# Designing a minibinder for an AsnC-family regulator

A protein surface that combines an exposed strand, greasy side chains and charged groups poses a chemical problem: a binder must cover nonpolar atoms while compensating polar ones for the water they lose. The target here is such a protein, an AsnC-family transcriptional regulator from Actinomycetota, or possibly one domain of it.

Target sequence: MDATDRAILGLLQVEGRLSNLELAERVRLTPSPCLRRVRNLEEAGVITGYRAVVDPAAVGRGFQVLAYVELEGQDAETVTAFEAAVMEIDDVVECLRMFGRPDYVLRVAVPDMDSYSQLCLEKLGRLPGLDKLTSQIAMKALKPGGVLPL

Starting 80-residue minibinder: GLVTPVLVFELDSNQSYEEKRDLLEIFKKAYYFAMASDDIEEIIEYIKDEFKEFSKKYDTEDEENFNFMIEFIREFKKLQ

Co-folded model of the target and the binder:
């Protein structure tokens, strides 16, 4: 990956709707080699997708929580069952498996405390293999969804 | 820099569905009470009463969740 590819990635991270013509002009390529570079980055899995960046508050998901999970055990069966179940919970918008404790950190986005309480009771608290769930409610999201420095 | 108030609560796999439900209800009500009132001592007394009844009903002592809630109330109100 060279400096031109890094420039392409930098622009697309912020302006994902740039046309190939506009992108080519910005990185000083003609359209054909620019398109080829973008396709290569997509095929290589460097670009994994494109999506709108959505304001959580505007869609009624401004109440965010970091949920810390400790499992009963770390055997493959327990881990597989837990991870499969978490992937089905739409309110969980991020999930990280950690070295050490906690075993996982989940980021949850819901409308309010009532909604989070219900989610804990009906879904999170019933996750297979769950030993302990600790919730830490976010007061403010200061730098949500950053771009990668390239 | 100031300490940001954090509401923390903990659920345990050994708790029954009903115990989890009742604990979450205490946290939810205390959270909203803290948002609506400036009377720290009234909020704390409410929390003490709720945890006392919870402890009696389930024959348990949840010092960690009680302390998390009290710490939240005191820190949140310092910033008011």
């Amino acid at each position: 990956m060279d400096a031109t590819d890094r420039a392409i990635l930098g622009l697309l991270q912020v302006e994902g709707r740039l046309s190939n013509l506009e992108l080519a002009e910005r990185v000083r390529l003609t359209p054909s080699p620019c398109l080829r570079r973008v396709r290569n980055l997509e095929e290589a899995g460097v670009i994994t997708g494109y999506r709108a960046v959505v304001d959580p508050a505007a869609v009624g998901r401004g109440f965010q929580v970091l949920a810390y999970v400790e499992l009963e055990g770390q055997d493959a069966e327990t881990v597989t069952a837990f991870e499969a179940a978490v992937m089905e919970i739409d309110d969980v918008v991020e999930c990280l498996r950690m070295f050490g404790r906690p075993d996982y950190v989940l980021r949850v986005a819901v409308p309010d405390m009532d909604s989070y309480s219900q989610l804990c009771l009906e879904k999170l608290g019933r996750l297979p293999g769950l030993d302990k769930l600790t919730s830490q409610i976010a007061m403010k999201a200061l730098k949500p969804g950053g771009v990668l420095p390239l | 820099g100031l300490v940001t108030p954090v509401l923390v609560f903990e659920l345990d796999s050994n708790q029954s569905y009903e115990e989890k439900r009742d604990l979450l209800e205490i946290f939810k009500k205390a959270y909203y009470f803290a948002m609506a009132s400036d009377d720290i001592e009234e909020i704390i007394e409410y929390i003490k009463d709720e945890f006392k009844e919870f402890s009696k009903k389930y024959d348990t002592e949840d010092e960690e969740n009680f302390n998390f809630m009290i710490e939240f109330i005191r820190e949140f109100k310092k910033l008011q």

Every verdict on binding rests on scoring predicted structures, with nothing measured. Replaced residues belong to the binder, and the residues they touch belong to the target. Each mutant is made from and compared with the current lead, initially the starting design.

## Mutant 1

Q: In the first helix, Tyr17 and Arg21 rest against Leu121, and Tyr17 hydrogen-bonds to Glu122. What follows from changing tyrosine 17 to phenylalanine and arginine 21 to methionine?

A: Predicted binding is greatly reduced. No reliable pose emerges, so contacts cannot explain why, although losing the hydroxyl that reaches Glu122 may contribute.

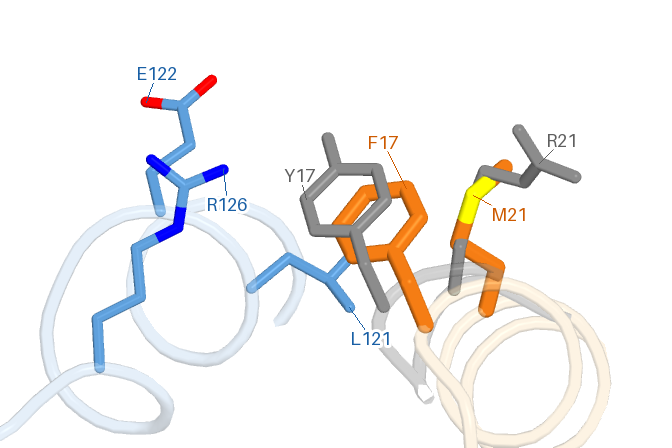
Tyrosine 17 to phenylalanine and arginine 21 to methionine near Leu121 and Glu122, with old side chains gray, new ones orange and target residues blue. Dashes in these pictures mark polar contacts in a single prediction; the text goes by what most predictions agree on, which may be fewer bonds.

## Mutant 2

Q: Helical Lys28 touches Met113 and forms a salt bridge with Asp114. What if lysine 28 to leucine accompanies tyrosine 17 to phenylalanine?

A: Predicted affinity is far lower, and the binder's placement is again uncertain. Both replacements remove polar groups that meet target acids, so either could be responsible.

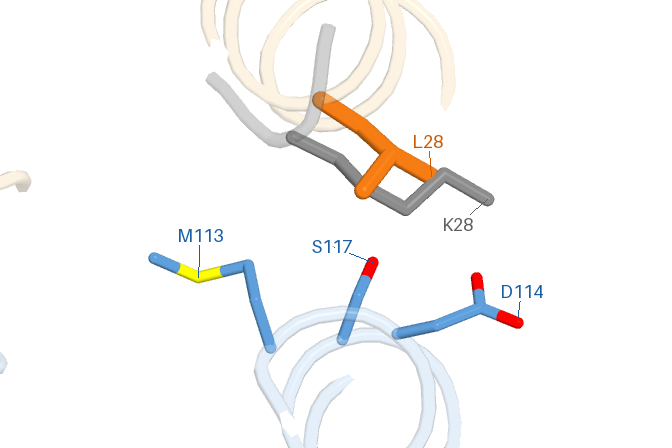
Lysine 28 to leucine beside target Met113 and Asp114.

## Mutant 3

Q: Strand residue Phe9 lies against Tyr116, Cys120 and Ser135, while helical Phe27 grazes Met113. How do phenylalanine 9 to threonine and phenylalanine 27 to asparagine fare?

A: Predicted binding is essentially unchanged, and the current lead stays. Thr9 keeps the backbone bond to Ser135 but loses the ring's packing. New contacts from binder Val8 and Tyr31 may compensate.

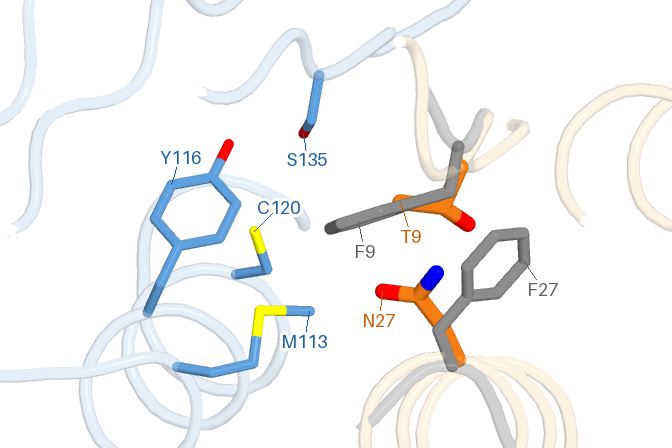
Phenylalanine 9 to threonine and phenylalanine 27 to asparagine with target Met113, Tyr116, Cys120 and Ser135.

## Mutant 4

Q: Tyr31, a helical turn beyond Phe27, contacts Phe63 and Met113. What comes of phenylalanine 27 to leucine with tyrosine 31 to phenylalanine?

A: The mutant is about equal by the score and is not adopted. Phe31 keeps both partners and Leu27 still skims Met113, suggesting that the hydroxyl is dispensable in this setting.

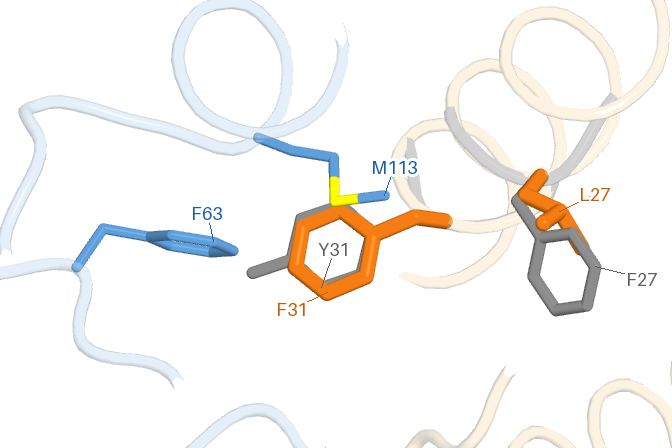
Tyrosine 31 to phenylalanine and phenylalanine 27 to leucine near target Phe63 and Met113.

## Mutant 5

Q: Loop residue Pro5 touches Met139, and Lys28 pairs with Asp114. What do proline 5 to alanine and lysine 28 to methionine do?

A: The modelled interface deteriorates sharply. Met28 preserves packing without the salt bridge, and Ala5 takes over binder Leu7's backbone bond to Ile137. Lost charge pairing or a looser loop could explain the decline.

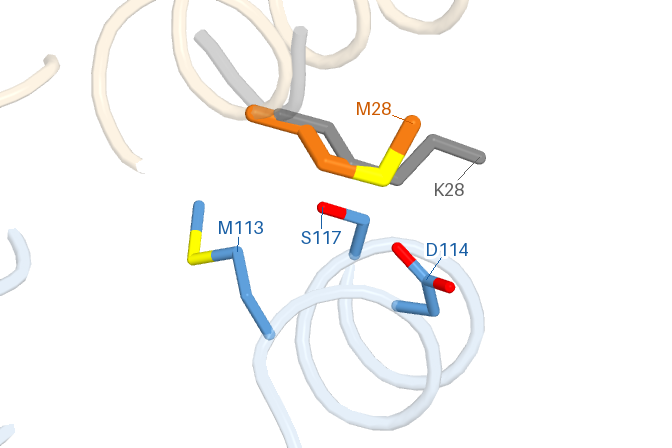
Lysine 28 to methionine beside target Met113 and Asp114.

## Mutant 6

Q: On the strand, Glu10 salt-bridges Lys132 and hydrogen-bonds to Thr134, while Leu11 meets Leu133 through packing and backbone bonding. What about glutamate 10 to aspartate with leucine 11 to proline?

A: This pair is predicted to diminish binding severely. No dependable pose results, but proline lacks an amide hydrogen and plausibly disrupts strand pairing.

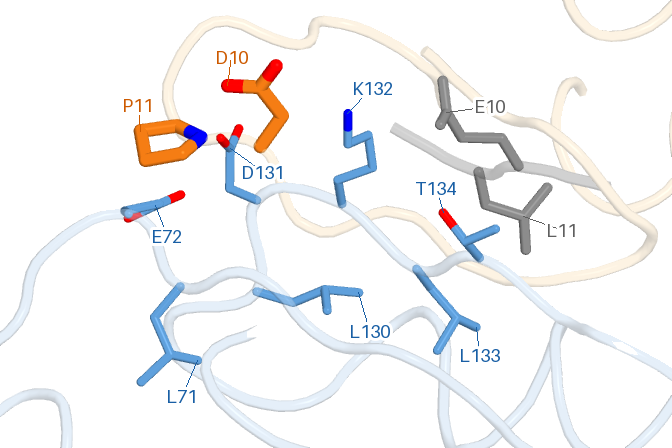
Leucine 11 to proline and glutamate 10 to aspartate, overlaid on the earlier pose, near target Lys132, Leu133 and Thr134.

## Mutant 7

Q: Glu10 engages Lys132 and Thr134, and Arg21 leans on Leu121. How do glutamate 10 to proline and arginine 21 to lysine compare?

A: The mutant is inferior by the score. Lys21 still reaches Leu121, but Pro10 only brushes Leu133 and Thr134, so the cost probably arises on the strand.

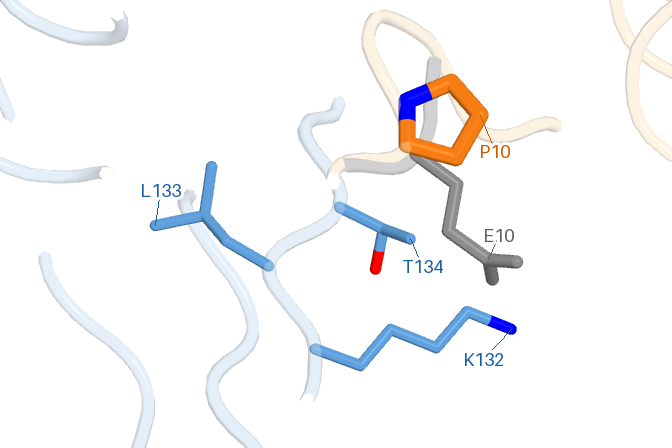
Glutamate 10 to proline opposite target Lys132, Leu133 and Thr134.

## Mutant 8

Q: Loop residue Ser13 hydrogen-bonds to Asp131, and helical Tyr32 covers Met113 and Asp114. What results from serine 13 to lysine with tyrosine 32 to histidine?

A: Predicted affinity is higher, and this becomes the current lead. Lys13 keeps a backbone bond to Asp131, adds a salt bridge there and touches Glu72. His32 hydrogen-bonds to Asp114, and binder Val8 pairs with Ser135. Positive charge likely suits the acidic patch, though neither replacement is tested alone.

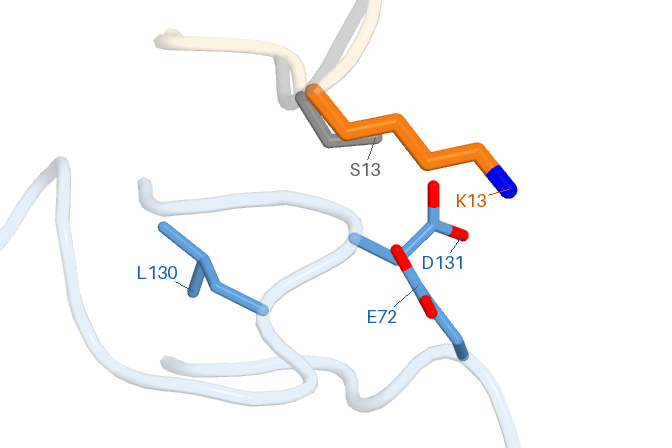
Serine 13 to lysine near target Glu72 and Asp131.

## Mutant 9

Q: Strand residue Val8 now contacts Ser135 and Ile137, while Leu11 holds Leu133. What happens with valine 8 to alanine and leucine 11 to alanine?

A: Predicted binding is reduced. The pose shifts, with Ala8 touching Thr134 and Ala11 bonding to Asp131's backbone. The larger side chains may help keep the strands in register.

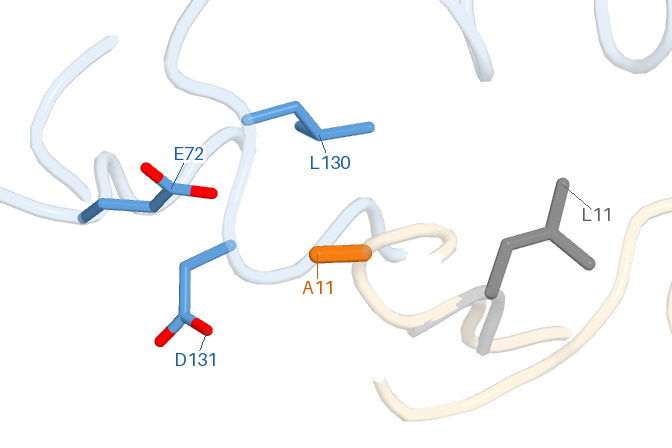
Leucine 11 to alanine near target Glu72 and Asp131, with the old binder overlaid on the new pose.

## Mutant 10

Q: Leu11 sits against Leu133, whereas terminal Gln80 has no lasting partner. How do leucine 11 to lysine and glutamine 80 to methionine fare?

A: By the score, the mutant is far inferior. The pose moves, and Lys11 salt-bridges Glu72 and bonds to Asp131's backbone, while Met80 stays unengaged. Losing the leucine anchor probably lets the strand slide.

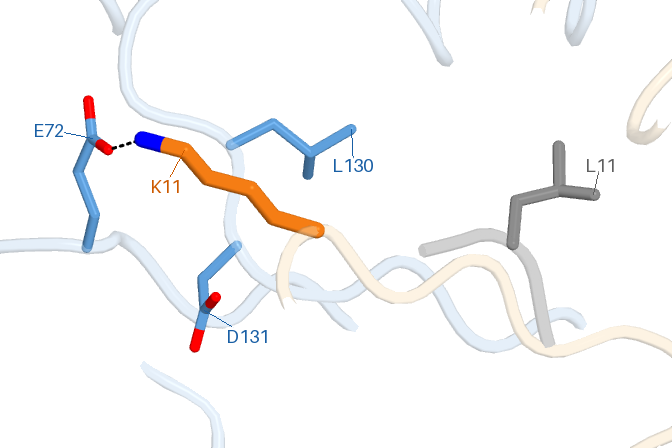
Leucine 11 to lysine near target Glu72 and Asp131, with the old binder superimposed on the new pose.

## Mutant 11

Q: Glu10 now rests on Lys132 and Thr134, and Leu79 in the third helix touches Met139. What follows from glutamate 10 to glutamine and leucine 79 to phenylalanine?

A: The modelled interface improves, and both replacements carry forward. Gln10 contacts Thr134, Phe79 meets Met139, and binder Leu11 gains Cys120. An aromatic ring may suit methionine, and glutamate has no salt bridge left to lose, but credit cannot be assigned.

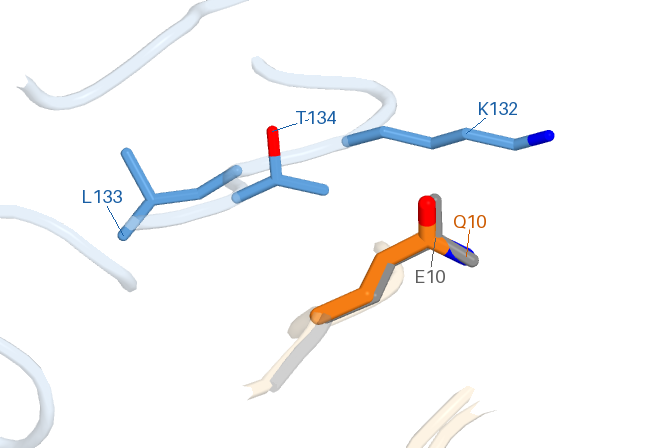
Glutamate 10 to glutamine opposite target Lys132 and Thr134.

## Mutant 12

Q: His32 hydrogen-bonds to Asp114, while Glu64 in the third helix lacks a stable contact. What do histidine 32 to tyrosine and glutamate 64 to lysine do?

A: They are predicted to boost binding, making this the current lead. Restored Tyr32 covers Met113 and Asp114 and bonds to the latter's backbone, while binder Gln10 gains a hydrogen bond to Thr134. The larger ring may fit better, although Lys64, still without a partner, could act indirectly.

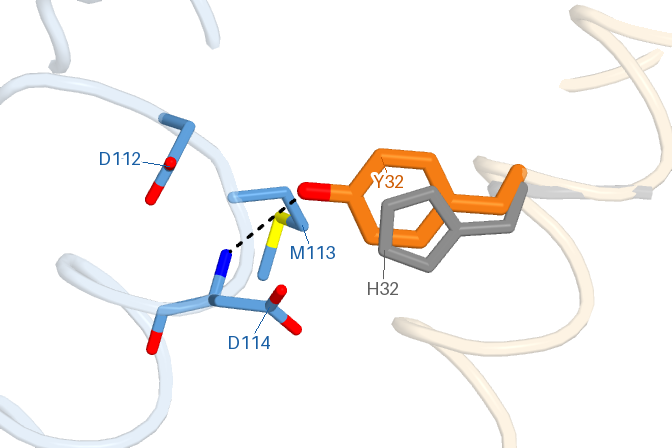
Histidine 32 to tyrosine beside target Met113 and Asp114.

## Mutant 13

Q: Strand residue Asp12 salt-bridges Lys132 near the like-charged Asp131, and Phe27 now nestles against Met113 and Ile137. What about aspartate 12 to lysine with phenylalanine 27 to tryptophan?

A: Predicted affinity is much lower. Lys12 scarcely reaches either charged residue, and although Trp27 keeps its partners, binder Tyr31 loses Ile137. The missing salt bridge or crowding by tryptophan may be responsible.

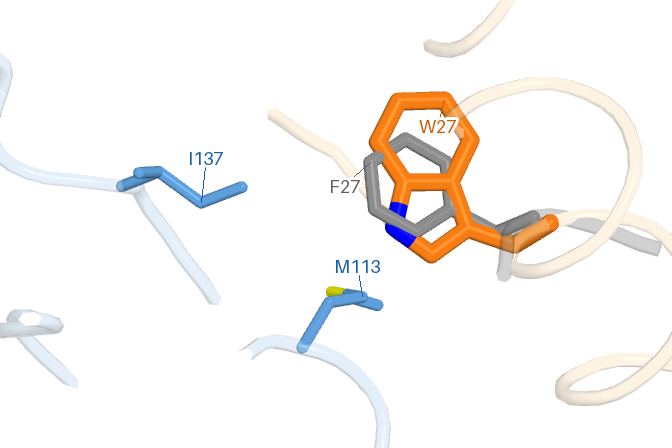
Phenylalanine 27 to tryptophan with target Met113 and Ile137.

## Mutant 14

Q: Loop residue Val6 grazes Gln136, while Gln10 touches Lys132 and hydrogen-bonds to Thr134. How do valine 6 to glutamine and glutamine 10 to threonine compare?

A: The modelled interface deteriorates greatly. Thr10 keeps the hydrogen bond and Gln6 remains peripheral, but binder Leu7 leaves Tyr68 and binder Val8 loses its backbone bond to Ser135. Disturbed strand pairing is a plausible cause.

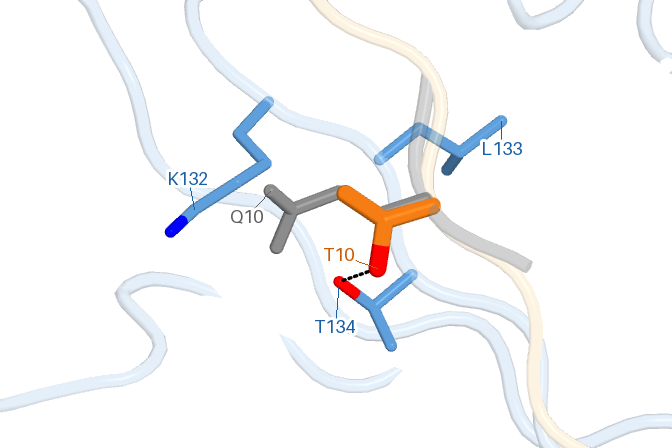
Glutamine 10 to threonine opposite target Lys132 and Thr134.

## Mutant 15

Q: Phe27 contacts Met113 and Ile137, while Tyr46 in the second helix has no regular partner. What results from phenylalanine 27 to leucine and tyrosine 46 to phenylalanine?

A: Predicted binding is reduced. Leu27 reaches only Met113, and Phe46 stays unengaged. Leucine may cost more than in mutant 4 because there is now an Ile137 contact to lose.

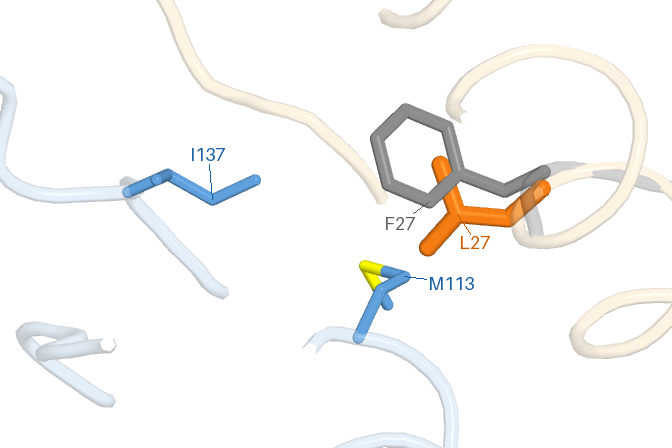
Phenylalanine 27 to leucine with target Met113 and Ile137.

## Mutant 16

Q: Leu11 meets Leu133, and Tyr31 spans Phe63, Met113 and Ile137. What comes of leucine 11 to phenylalanine with tyrosine 31 to phenylalanine?

A: The pair is predicted to diminish binding steeply. Phe11 gains Cys120 as binder Leu24 loses it, and Phe31 retains only Met113. Since mutant 4 tolerates Phe31, crowding at position 11 seems likelier, though the backgrounds differ.

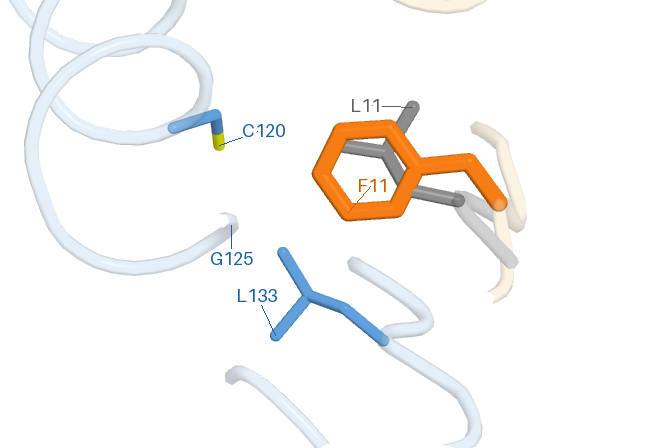
Leucine 11 to phenylalanine near target Cys120 and Leu133.

## Mutant 17

Q: Pro5 now skims Gln136, and Gln10 engages Lys132 and Thr134. What happens with proline 5 to alanine and glutamine 10 to glutamate?

A: Predicted affinity is far lower. Glu10 keeps the Thr134 hydrogen bond without gaining a salt bridge, Ala5 brushes Gln136 and Ile137, and binder Leu7 trades Tyr68 and Thr134 for Ile137. As in mutant 5, losing proline may loosen the loop, but its effect is not isolated.

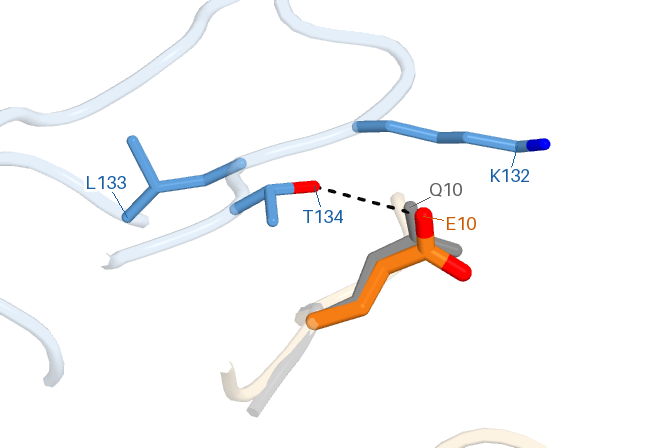
Glutamine 10 to glutamate opposite target Lys132 and Thr134.

## What this target wants

Mutant 12 is the best design, far superior to the start by the score and with a confidently predicted interface. It carries glutamate 10 to glutamine, serine 13 to lysine, glutamate 64 to lysine and leucine 79 to phenylalanine.

Final sequence: GLVTPVLVFQLDKNQSYEEKRDLLEIFKKAYYFAMASDDIEEIIEYIKDEFKEFSKKYDTEDEKNFNFMIEFIREFKKFQ

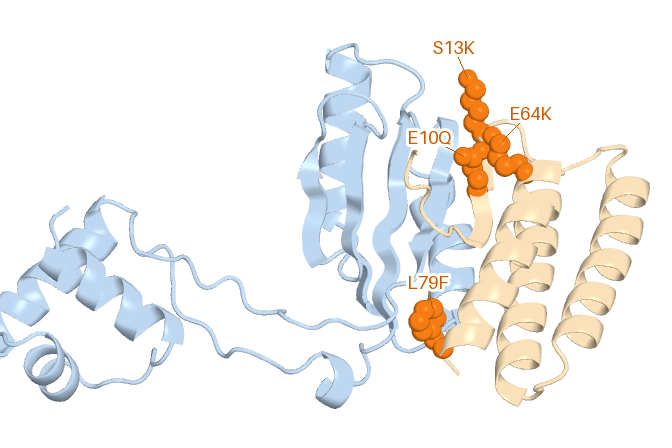
The final complex, with the target pale blue, the binder pale orange and side chains that differ from the start as orange spheres.

The predictions favor a binder strand, positions 8 to 12, paired with target Leu133 through Ser135. It works best with nonpolar Val8 and Leu11, neutral polar Gln10 and acidic Asp12, followed by Lys13 beside target Glu72 and Asp131. Binder Phe9 adds packing, though its ring appears replaceable in the starting design.

On the helices, they favor aromatic residues at binder positions 27, 31 and 32 around target Met113, lysine at 28 for target Asp114, tyrosine at 17 for target Glu122, and nonpolar residues at 24, 72 and 79 against target Cys120, Ile137 and Met139, respectively.

They disfavor proline within the binder strand, a tiny, charged or bulky residue at 11, and the loss of Pro5 or the charge at 28. Because the replacements come in pairs, each single-position preference remains an inference.